Client: The target is a C-type lectin domain-containing protein from Panagrolaimidae: MQGNIVPNKCYKFVKDFQPYMTALKTCKSFHENATLLVIESAFENSEYSQDSDANFNSYWIGLNCINDPYKYTWLDGSPVNYTDWEIGNPNNIYNWYCAYLNTYMSNWWTWDCTVGQMYACQYYLY

The starting binder is this nanobody: QVQLVESGGGLVQPGRSLRLSCAASGYIFSRSTMAWYRQAPGKQRELVASIGSEGNTYYADSVKGRFTISRDNGKNTVYLQMNSLKPEDTAVYYCNVNGPRYWGQGTQVTVSS

Folding the sequences together gives this model.
Amino acid sequence: MQGNIVPNKCYKFVKDFQPYMTALKTCKSFHENATLLVIESAFENSEYSQDSDANFNSYWIGLNCINDPYKYTWLDGSPVNYTDWEIGNPNNIYNWYCAYLNTYMSNWWTWDCTVGQMYACQYYLY
Amino acid sequence: QVQLVESGGGLVQPGRSLRLSCAASGYIFSRSTMAWYRQAPGKQRELVASIGSEGNTYYADSVKGRFTISRDNGKNTVYLQMNSLKPEDTAVYYCNVNGPRYWGQGTQVTVSS
Repeated sequence: MQGNIVPNKCYKFVKDFQPYMTALKTCKSFHENATLLVIESAFENSEYSQDSDANFNSYWIGLNCINDPYKYTWLDGSPVNYTDWEIGNPNNIYNWYCAYLNTYMSNWWTWDCTVGQMYACQYYLY
Repeated sequence: QVQLVESGGGLVQPGRSLRLSCAASGYIFSRSTMAWYRQAPGKQRELVASIGSEGNTYYADSVKGRFTISRDNGKNTVYLQMNSLKPEDTAVYYCNVNGPRYWGQGTQVTVSS
């Protein structure tokens, strides 16, 4: 899973099942600059969703509104300019503050941050 | 649309077992992550276990080793096998799925001498 999608960006689909915050901690254990996947363009979104390693699964990504339920932010501080929410998302009615990529639908959903799911990590090679 | 129907609850003595079922309809079950939650009186709804499309599982610490989540994609059903039940497991149990925003009516589990 080497990133020719964005220069110097590597990413990994992790099939272990973890709650959002534990998934983030696990990403950081792989590399000092690692975090959950950040998706900044339709091209990236399509490439991640079509990656055979994703296998049509859903993966926690680095977008959440944990700190402010009215403001979604990327964990790496990138501005949220591109989005690909499914109809009716984002939705935090049940405190569902964490976003995941549905690689079958190629779009984003929110769900309960405490649910174990697969997750996607990223880091940059420098 | 999506319907989630929980069943299998009941009144049991401590140490006994129950198996809960959640039948899903109107959704692509085989690609979903399914979760069991529970809500005790006066408490917030809490996650119990989740199971992914490839059979990956996660358990809350309070049930790990006693409860087993499983799924049958042919029947669009997820199960929760609850062994060694304790009074603290008394709650209404709900299933939920990643995707549609539905909760069922739940099924009551009461563990009492």

Consultant: Every structure and effect we discuss is computed by a prediction model, not measured.

Client: Numbering each chain sequentially, binder Asn98 in CDR3 rests against target Tyr100 and Trp111 and hydrogen-bonds to Gln117. Might the N98Q variant be expected to bind more poorly?

Consultant: No; it should bind better, and it becomes the parent sequence. Gln98 keeps the same partners, perhaps reaching them more comfortably with its extra methylene. Elsewhere, binder Glu54 loses its salt bridge to target Lys15.

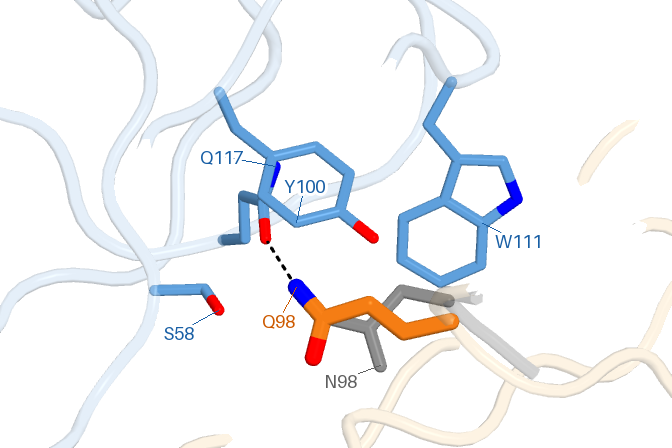
N98Q, with the old side chain gray, the new one orange, and target Ser58, Tyr100, Trp111 and Gln117 blue. The close-ups each come from a single predicted structure, whose polar contacts are dashed; only those that persist from model to model count as bonds in the text.

Client: In CDR2, Ser50 hydrogen-bonds to the target's Gly116 backbone, while Asn56 bonds to its Lys15 backbone and contacts Phe17. Does S50G+N56F weaken or strengthen the association?

Consultant: It is predicted to weaken it greatly. Both bonds disappear and the binder shifts, leaving its new phenylalanine against target Lys15. Those bonds may hold CDR2 in register.

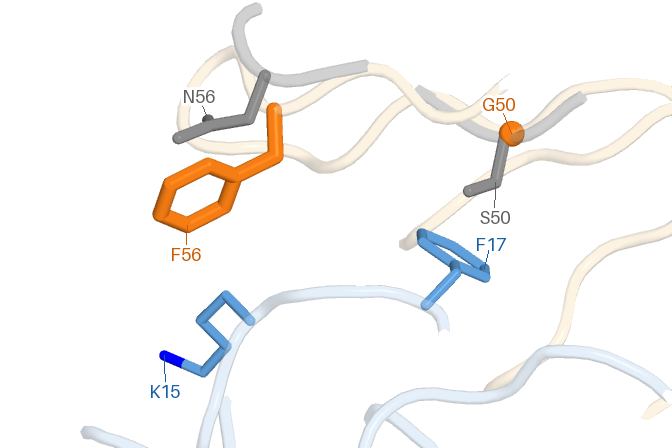
S50G+N56F near target Lys15 and Phe17, with the old binder laid onto the new pose.

Client: Binder Gln98 contacts target Tyr100, Trp111 and Gln117, and its CDR3 neighbor Arg101 bonds to target Asn91 and lies against Tyr94 and Trp96. Assume Q98G+R101G is introduced. Is binding predicted to drop?

Consultant: No, it's predicted to rise, and both mutations carry forward. The glycines only graze the target, but binder Thr33 gains a hydrogen bond to target Gln117. A more flexible loop may settle better, though neither glycine can be credited alone.

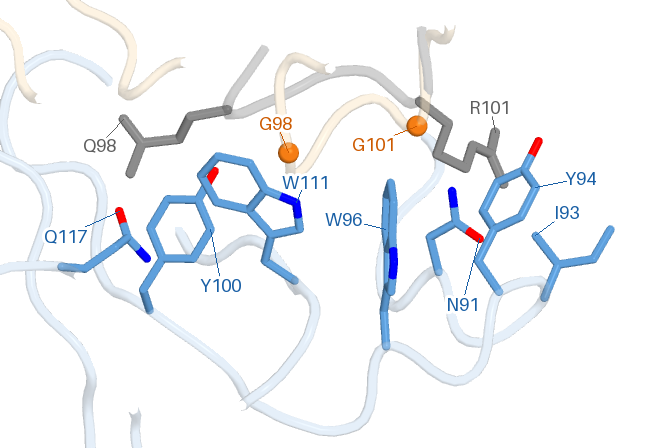
Q98G+R101G beside target Asn91, Tyr94, Trp96, Tyr100, Trp111 and Gln117.

Client: Besides making that bond, Thr33 in CDR1 sits against target Phe17 and Trp111. After T33S, how well does the nanobody bind?

Consultant: Probably about as well as before, so the parent sequence stays. Serine keeps the bond and the Trp111 contact but loses its packing with Phe17, suggesting that threonine's methyl adds little here.

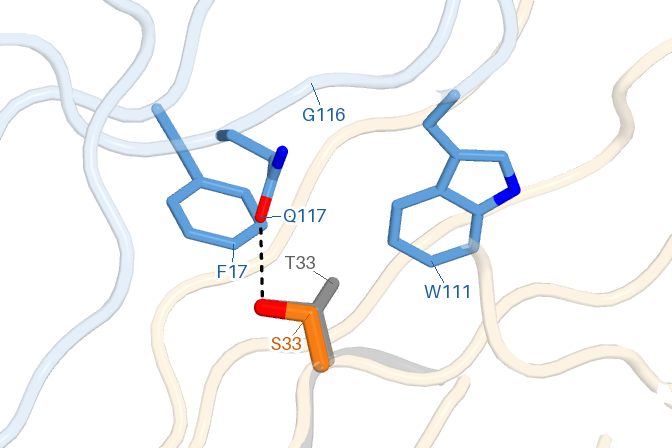
T33S with target Phe17, Trp111, Gly116 and Gln117.

Client: Binder Arg31 in CDR1 contacts target Tyr104. In CDR2, Ser50 bonds to target Gly116, and Glu54 to target Asn55 and Asn57. Does R31M+S50V+E54L outperform the parent sequence?

Consultant: No, it is predicted to underperform badly, with no reliable placement on the target. Valine and leucine cannot make side-chain hydrogen bonds, a plausible cause, although the three mutations aren't separated.

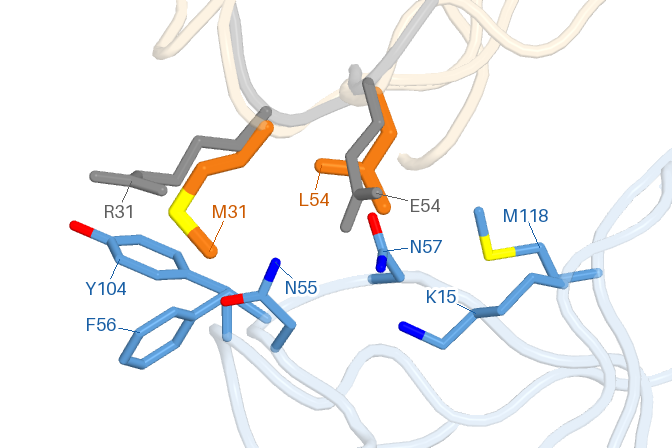
R31M and E54L laid onto the parent's pose, near target Asn55, Asn57 and Tyr104.

Client: Tyr58 in CDR2 lies against target Phe17, Pro19 and Gly116. Might Y58K be expected to bind more poorly?

Consultant: Yes, much poorer binding is expected, and no dependable complex emerges. This single mutation suggests that the largely nonpolar patch suits a broad ring far better than a flexible, charged chain.

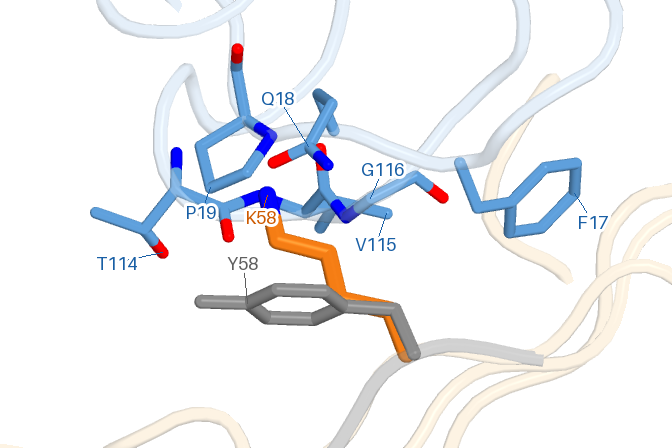
Y58K laid onto the parent's pose, near target Phe17, Pro19 and Gly116.

Client: Binder Arg31 contacts target Tyr104, and Thr33 meets target Phe17, Trp111 and Gln117. Binder Ile51 just brushes Phe17, as Gly101 does target Asn91, Tyr94 and Trp96. Does R31Y+T33V+I51V+G101S weaken or strengthen the association?

Consultant: It strengthens it in the prediction, giving a new parent sequence. Tyr31 spans target Phe56 and Tyr104, Val33 fits against Phe17 and Trp111 without the Gln117 bond, and Val51 remains peripheral. Ser101 bonds to Asn91 and rests on Tyr94 and Trp96. Better coverage of the target's aromatic rings may explain the combined gain.

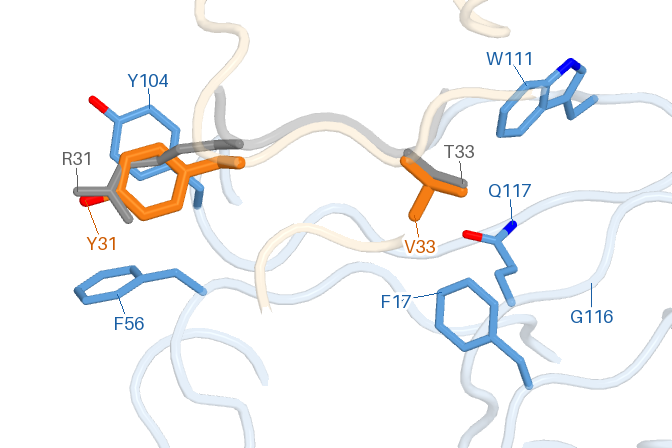
R31Y and T33V among target Phe17, Phe56, Tyr104 and Trp111.

Client: So Tyr31 and Ser101 hold those contacts, while binder Gly98 only skims the surface around target Trp111. Assume Y31K+G98Q+S101G is introduced. Is binding predicted to drop?

Consultant: No, it's predicted to rise, and this becomes the parent sequence. Gln98 again meets target Tyr100 and Trp111 and bonds to Gln117, which may outweigh the contacts Gly101 gives up. Lys31 retains target Phe56, while binder Phe29 takes over Tyr104.

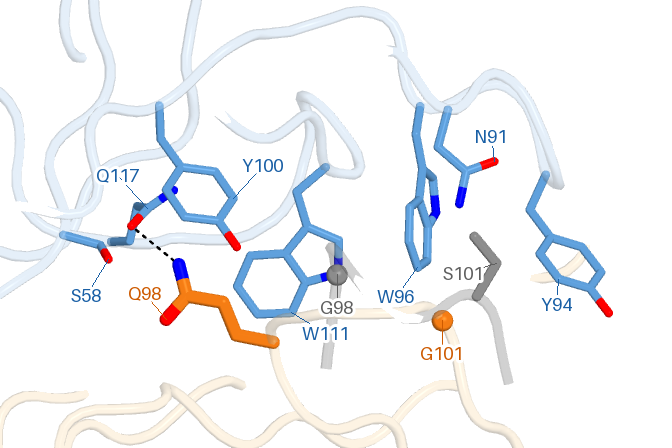
G98Q and S101G with target Asn91, Tyr94, Trp96, Tyr100, Trp111 and Gln117.

Client: Now Lys31 touches target Phe56, Val33 touches Phe17 and Trp111, and Gly101 hardly reaches Tyr94 and Trp96. Does K31Y+V33T+G101Q outperform the parent sequence?

Consultant: No, its predicted binding is far worse. Tyr31 regains target Tyr104, Thr33 keeps valine's partners, and Gln101 bonds to target Asn91. However, binder Phe29 comes away from Tyr104, and binder Pro100 from target Trp109. Those losses may matter, but the contacts don't readily explain so large a fall.

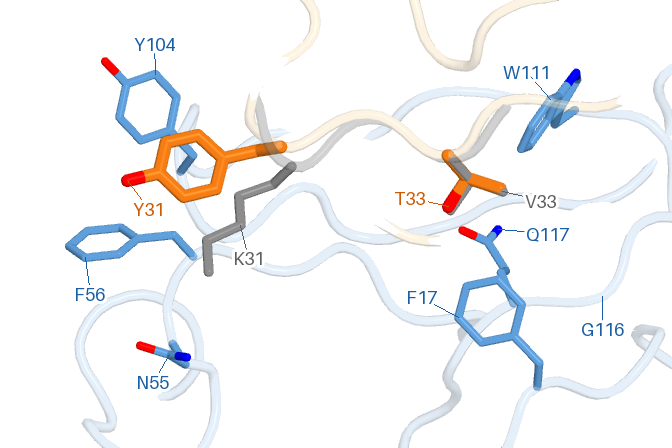
K31Y and V33T near target Phe17, Phe56, Tyr104 and Trp111.

Client: Binder Phe29 and Pro100 rest on target Tyr104 and Trp109, respectively. Binder Thr57 grazes target Phe17, and Tyr58 covers Phe17, Pro19 and Gly116. After F29V+T57Y+Y58A+P100L, how well does it bind?

Consultant: Probably far less well than before. Val29 still reaches Tyr104, but Leu100 leaves Trp109, and Ala58 scarcely meets its patch. Tyr57 makes little contact, so a ring next door apparently cannot replace the one at 58.

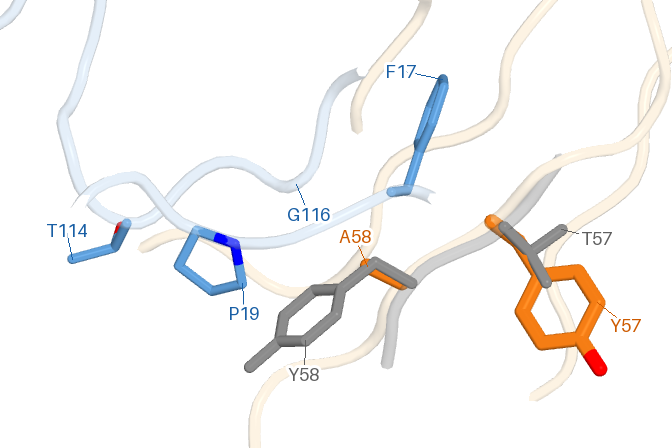
T57Y and Y58A beside target Phe17, Pro19, Thr114 and Gly116.

Client: Binder Gln98 sits against target Tyr100 and Trp111 and bonds to Gln117. Might Q98Y be expected to bind more poorly?

Consultant: Yes, much poorer binding is expected, and the binder's position becomes uncertain. Since asparagine, glutamine and glycine are all accommodated here, the likely problem is tyrosine's bulk more than the missing amide.

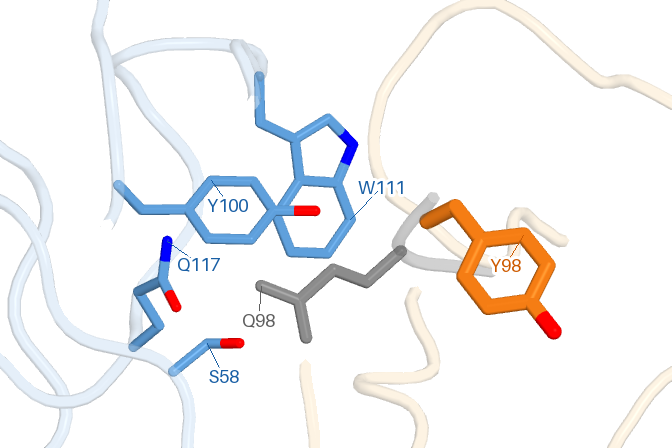
Q98Y laid onto the parent's pose, near target Tyr100, Trp111 and Gln117.

Client: Binder Phe29 contacts target Tyr104. Around target Phe17, binder Gly52 makes glancing contact, Asn56 also bonds to the Lys15 backbone, and Tyr58 extends to Pro19 and Gly116. Does F29L+G52S+N56I+Y58F weaken or strengthen the association?

Consultant: It is predicted to weaken it sharply, leaving no trustworthy arrangement to inspect. Crowding at 52 or losing the amide at 56 could be responsible; Y58F cannot be judged separately.

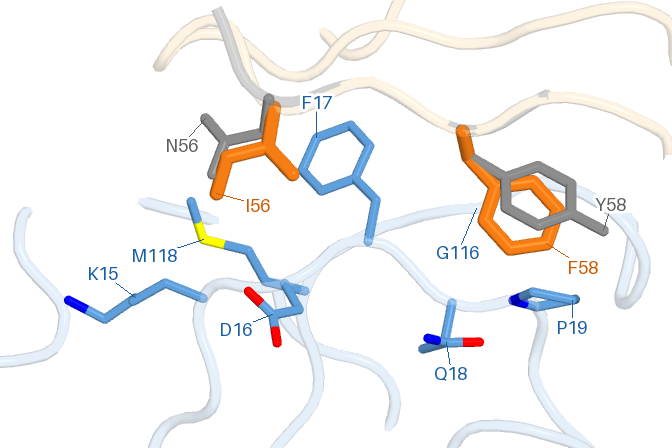
N56I and Y58F laid onto the parent's pose, near target Lys15, Phe17 and Pro19.

Client: Asn96 in CDR3 hydrogen-bonds to target Trp111. Assume N96L is introduced. Is binding predicted to drop?

Consultant: No, it's predicted to stay level, and the parent sequence is retained. Leucine nestles against target Trp96 and Trp111, so nonpolar contact seems to compensate for the lost bond.

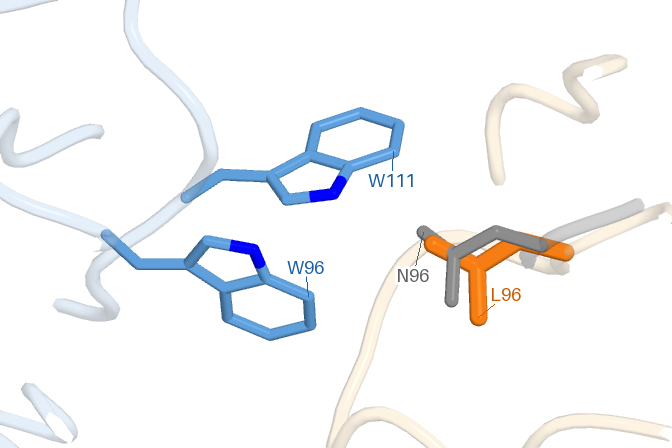
N96L with target Trp96 and Trp111.

Client: Gly52 in CDR2 only brushes target Phe17. After G52V, how well does the nanobody bind?

Consultant: Probably much less well, and no convincing binding geometry is found. Glycine may be needed because space is tight, or because the loop takes a backbone shape that branched valine resists.

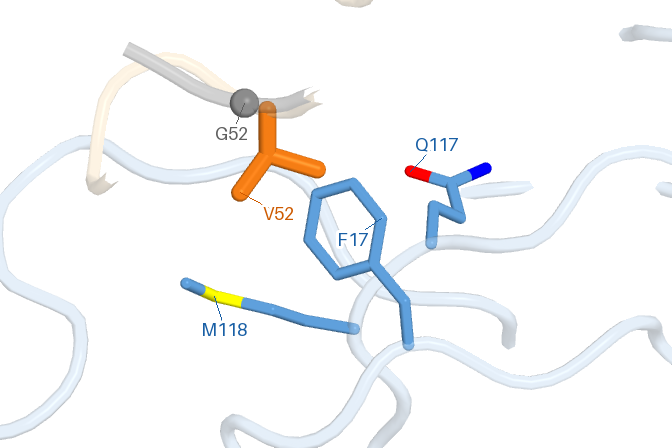
G52V laid onto the parent's pose, near target Phe17, Gln117 and Met118.

Client: Binder Phe29 lies on target Tyr104, while Ser50 and Asn56 bond to the target backbone at Gly116 and Lys15. Does F29Y+S50Y+N56H outperform the parent sequence?

Consultant: No, it is expected to underperform by a wide margin, and its contacts cannot be assigned reliably. A tyrosine may not fit where little Ser50 approaches the backbone, though the other mutations could contribute.

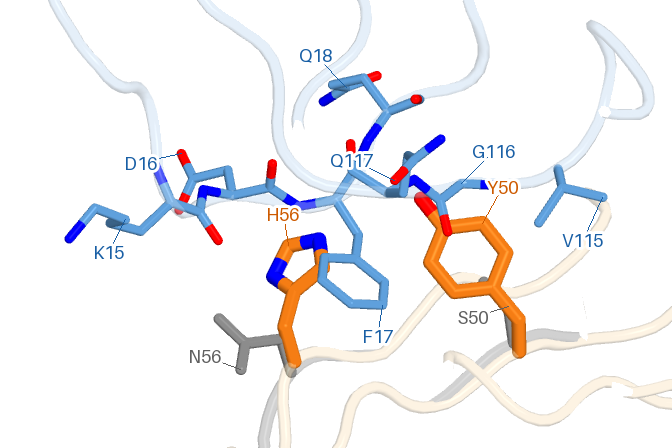
S50Y and N56H laid onto the parent's pose, near target Lys15, Phe17 and Gly116.

Client: Binder Lys31 touches target Phe56, Glu54 bonds to target Asn55, and binder Asn56 engages target Lys15 and Phe17. Might K31T+E54Y+N56R be expected to bind more poorly?

Consultant: Yes, far poorer binding is expected, without a credible docked structure. Two bulkier CDR2 residues may disrupt the hydrogen bonds, and arginine could bring unfavorable positive charge near Lys15.

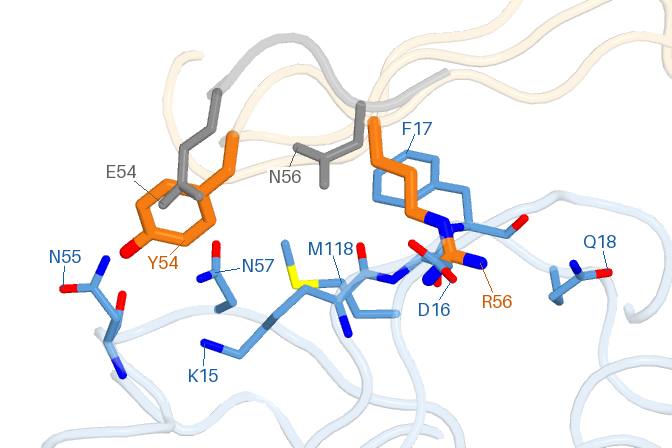
E54Y and N56R laid onto the parent's pose, near target Lys15, Phe17 and Asn55.

Client: Binder Val33 rests against target Phe17 and Trp111, with Gly52 at the edge of Phe17. Does V33A+G52L weaken or strengthen the association?

Consultant: It weakens it greatly in the prediction, and the binder docks differently. Ala33 bonds through its backbone to target Asn57, and Leu52 meets target Lys15. Less packing at 33 and more bulk at 52 probably undermine the original fit.

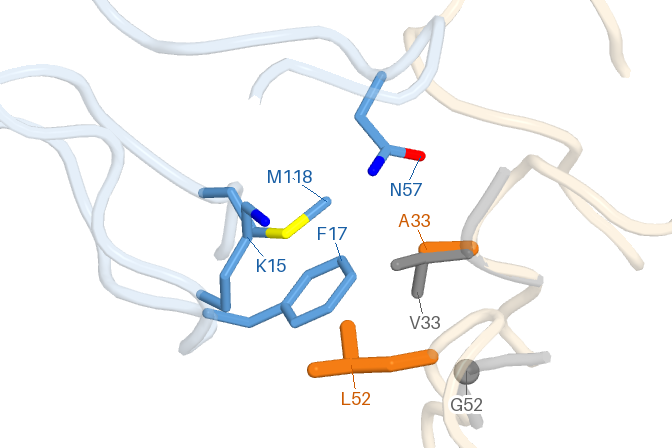
V33A+G52L near target Lys15, Phe17 and Asn57, with the old binder laid onto the new pose.

Client: Which design is best overall?

Consultant: The one carrying R31K+T33V+I51V+N98Q+R101G, predicted to bind far better than the start: QVQLVESGGGLVQPGRSLRLSCAASGYIFSKSVMAWYRQAPGKQRELVASVGSEGNTYYADSVKGRFTISRDNGKNTVYLQMNSLKPEDTAVYYCNVQGPGYWGQGTQVTVSS

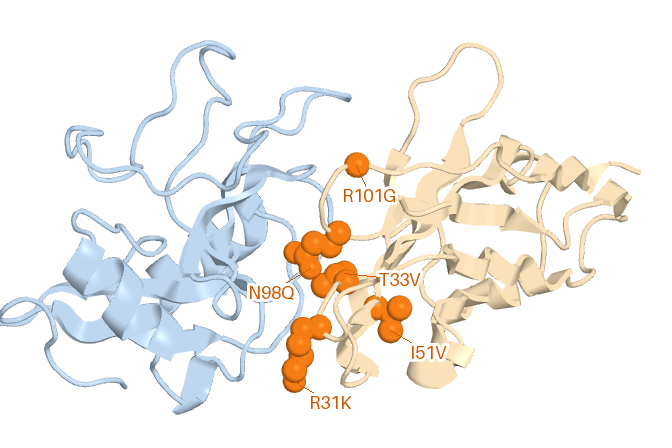
The final complex, with the target pale blue, the binder pale orange, and side chains that differ from the start as orange spheres.

Client: What does this target want from a binder?

Consultant: The predictions favor a close fit around target Phe17 and Trp111, with tyrosine at binder position 58, a compact residue such as valine at 33, and glutamine at 98. Binder position 96 accepts asparagine or leucine. In CDR2, they favor Gly52 and the polar Ser50, Glu54 and Asn56, although the evidence for those three comes from combined mutations.

Around this center, binder Phe29, Lys31 and Pro100 cover target Tyr104, Phe56 and Trp109. Framework Tyr37, Leu47 and Trp103 add contacts whose importance is untested, and binder position 101 can do without a side chain. The predictions argue against removing the ring at 58, adding bulk at 52, placing tyrosine at 98, or trading CDR2's hydrogen-bonding residues for large or greasy ones.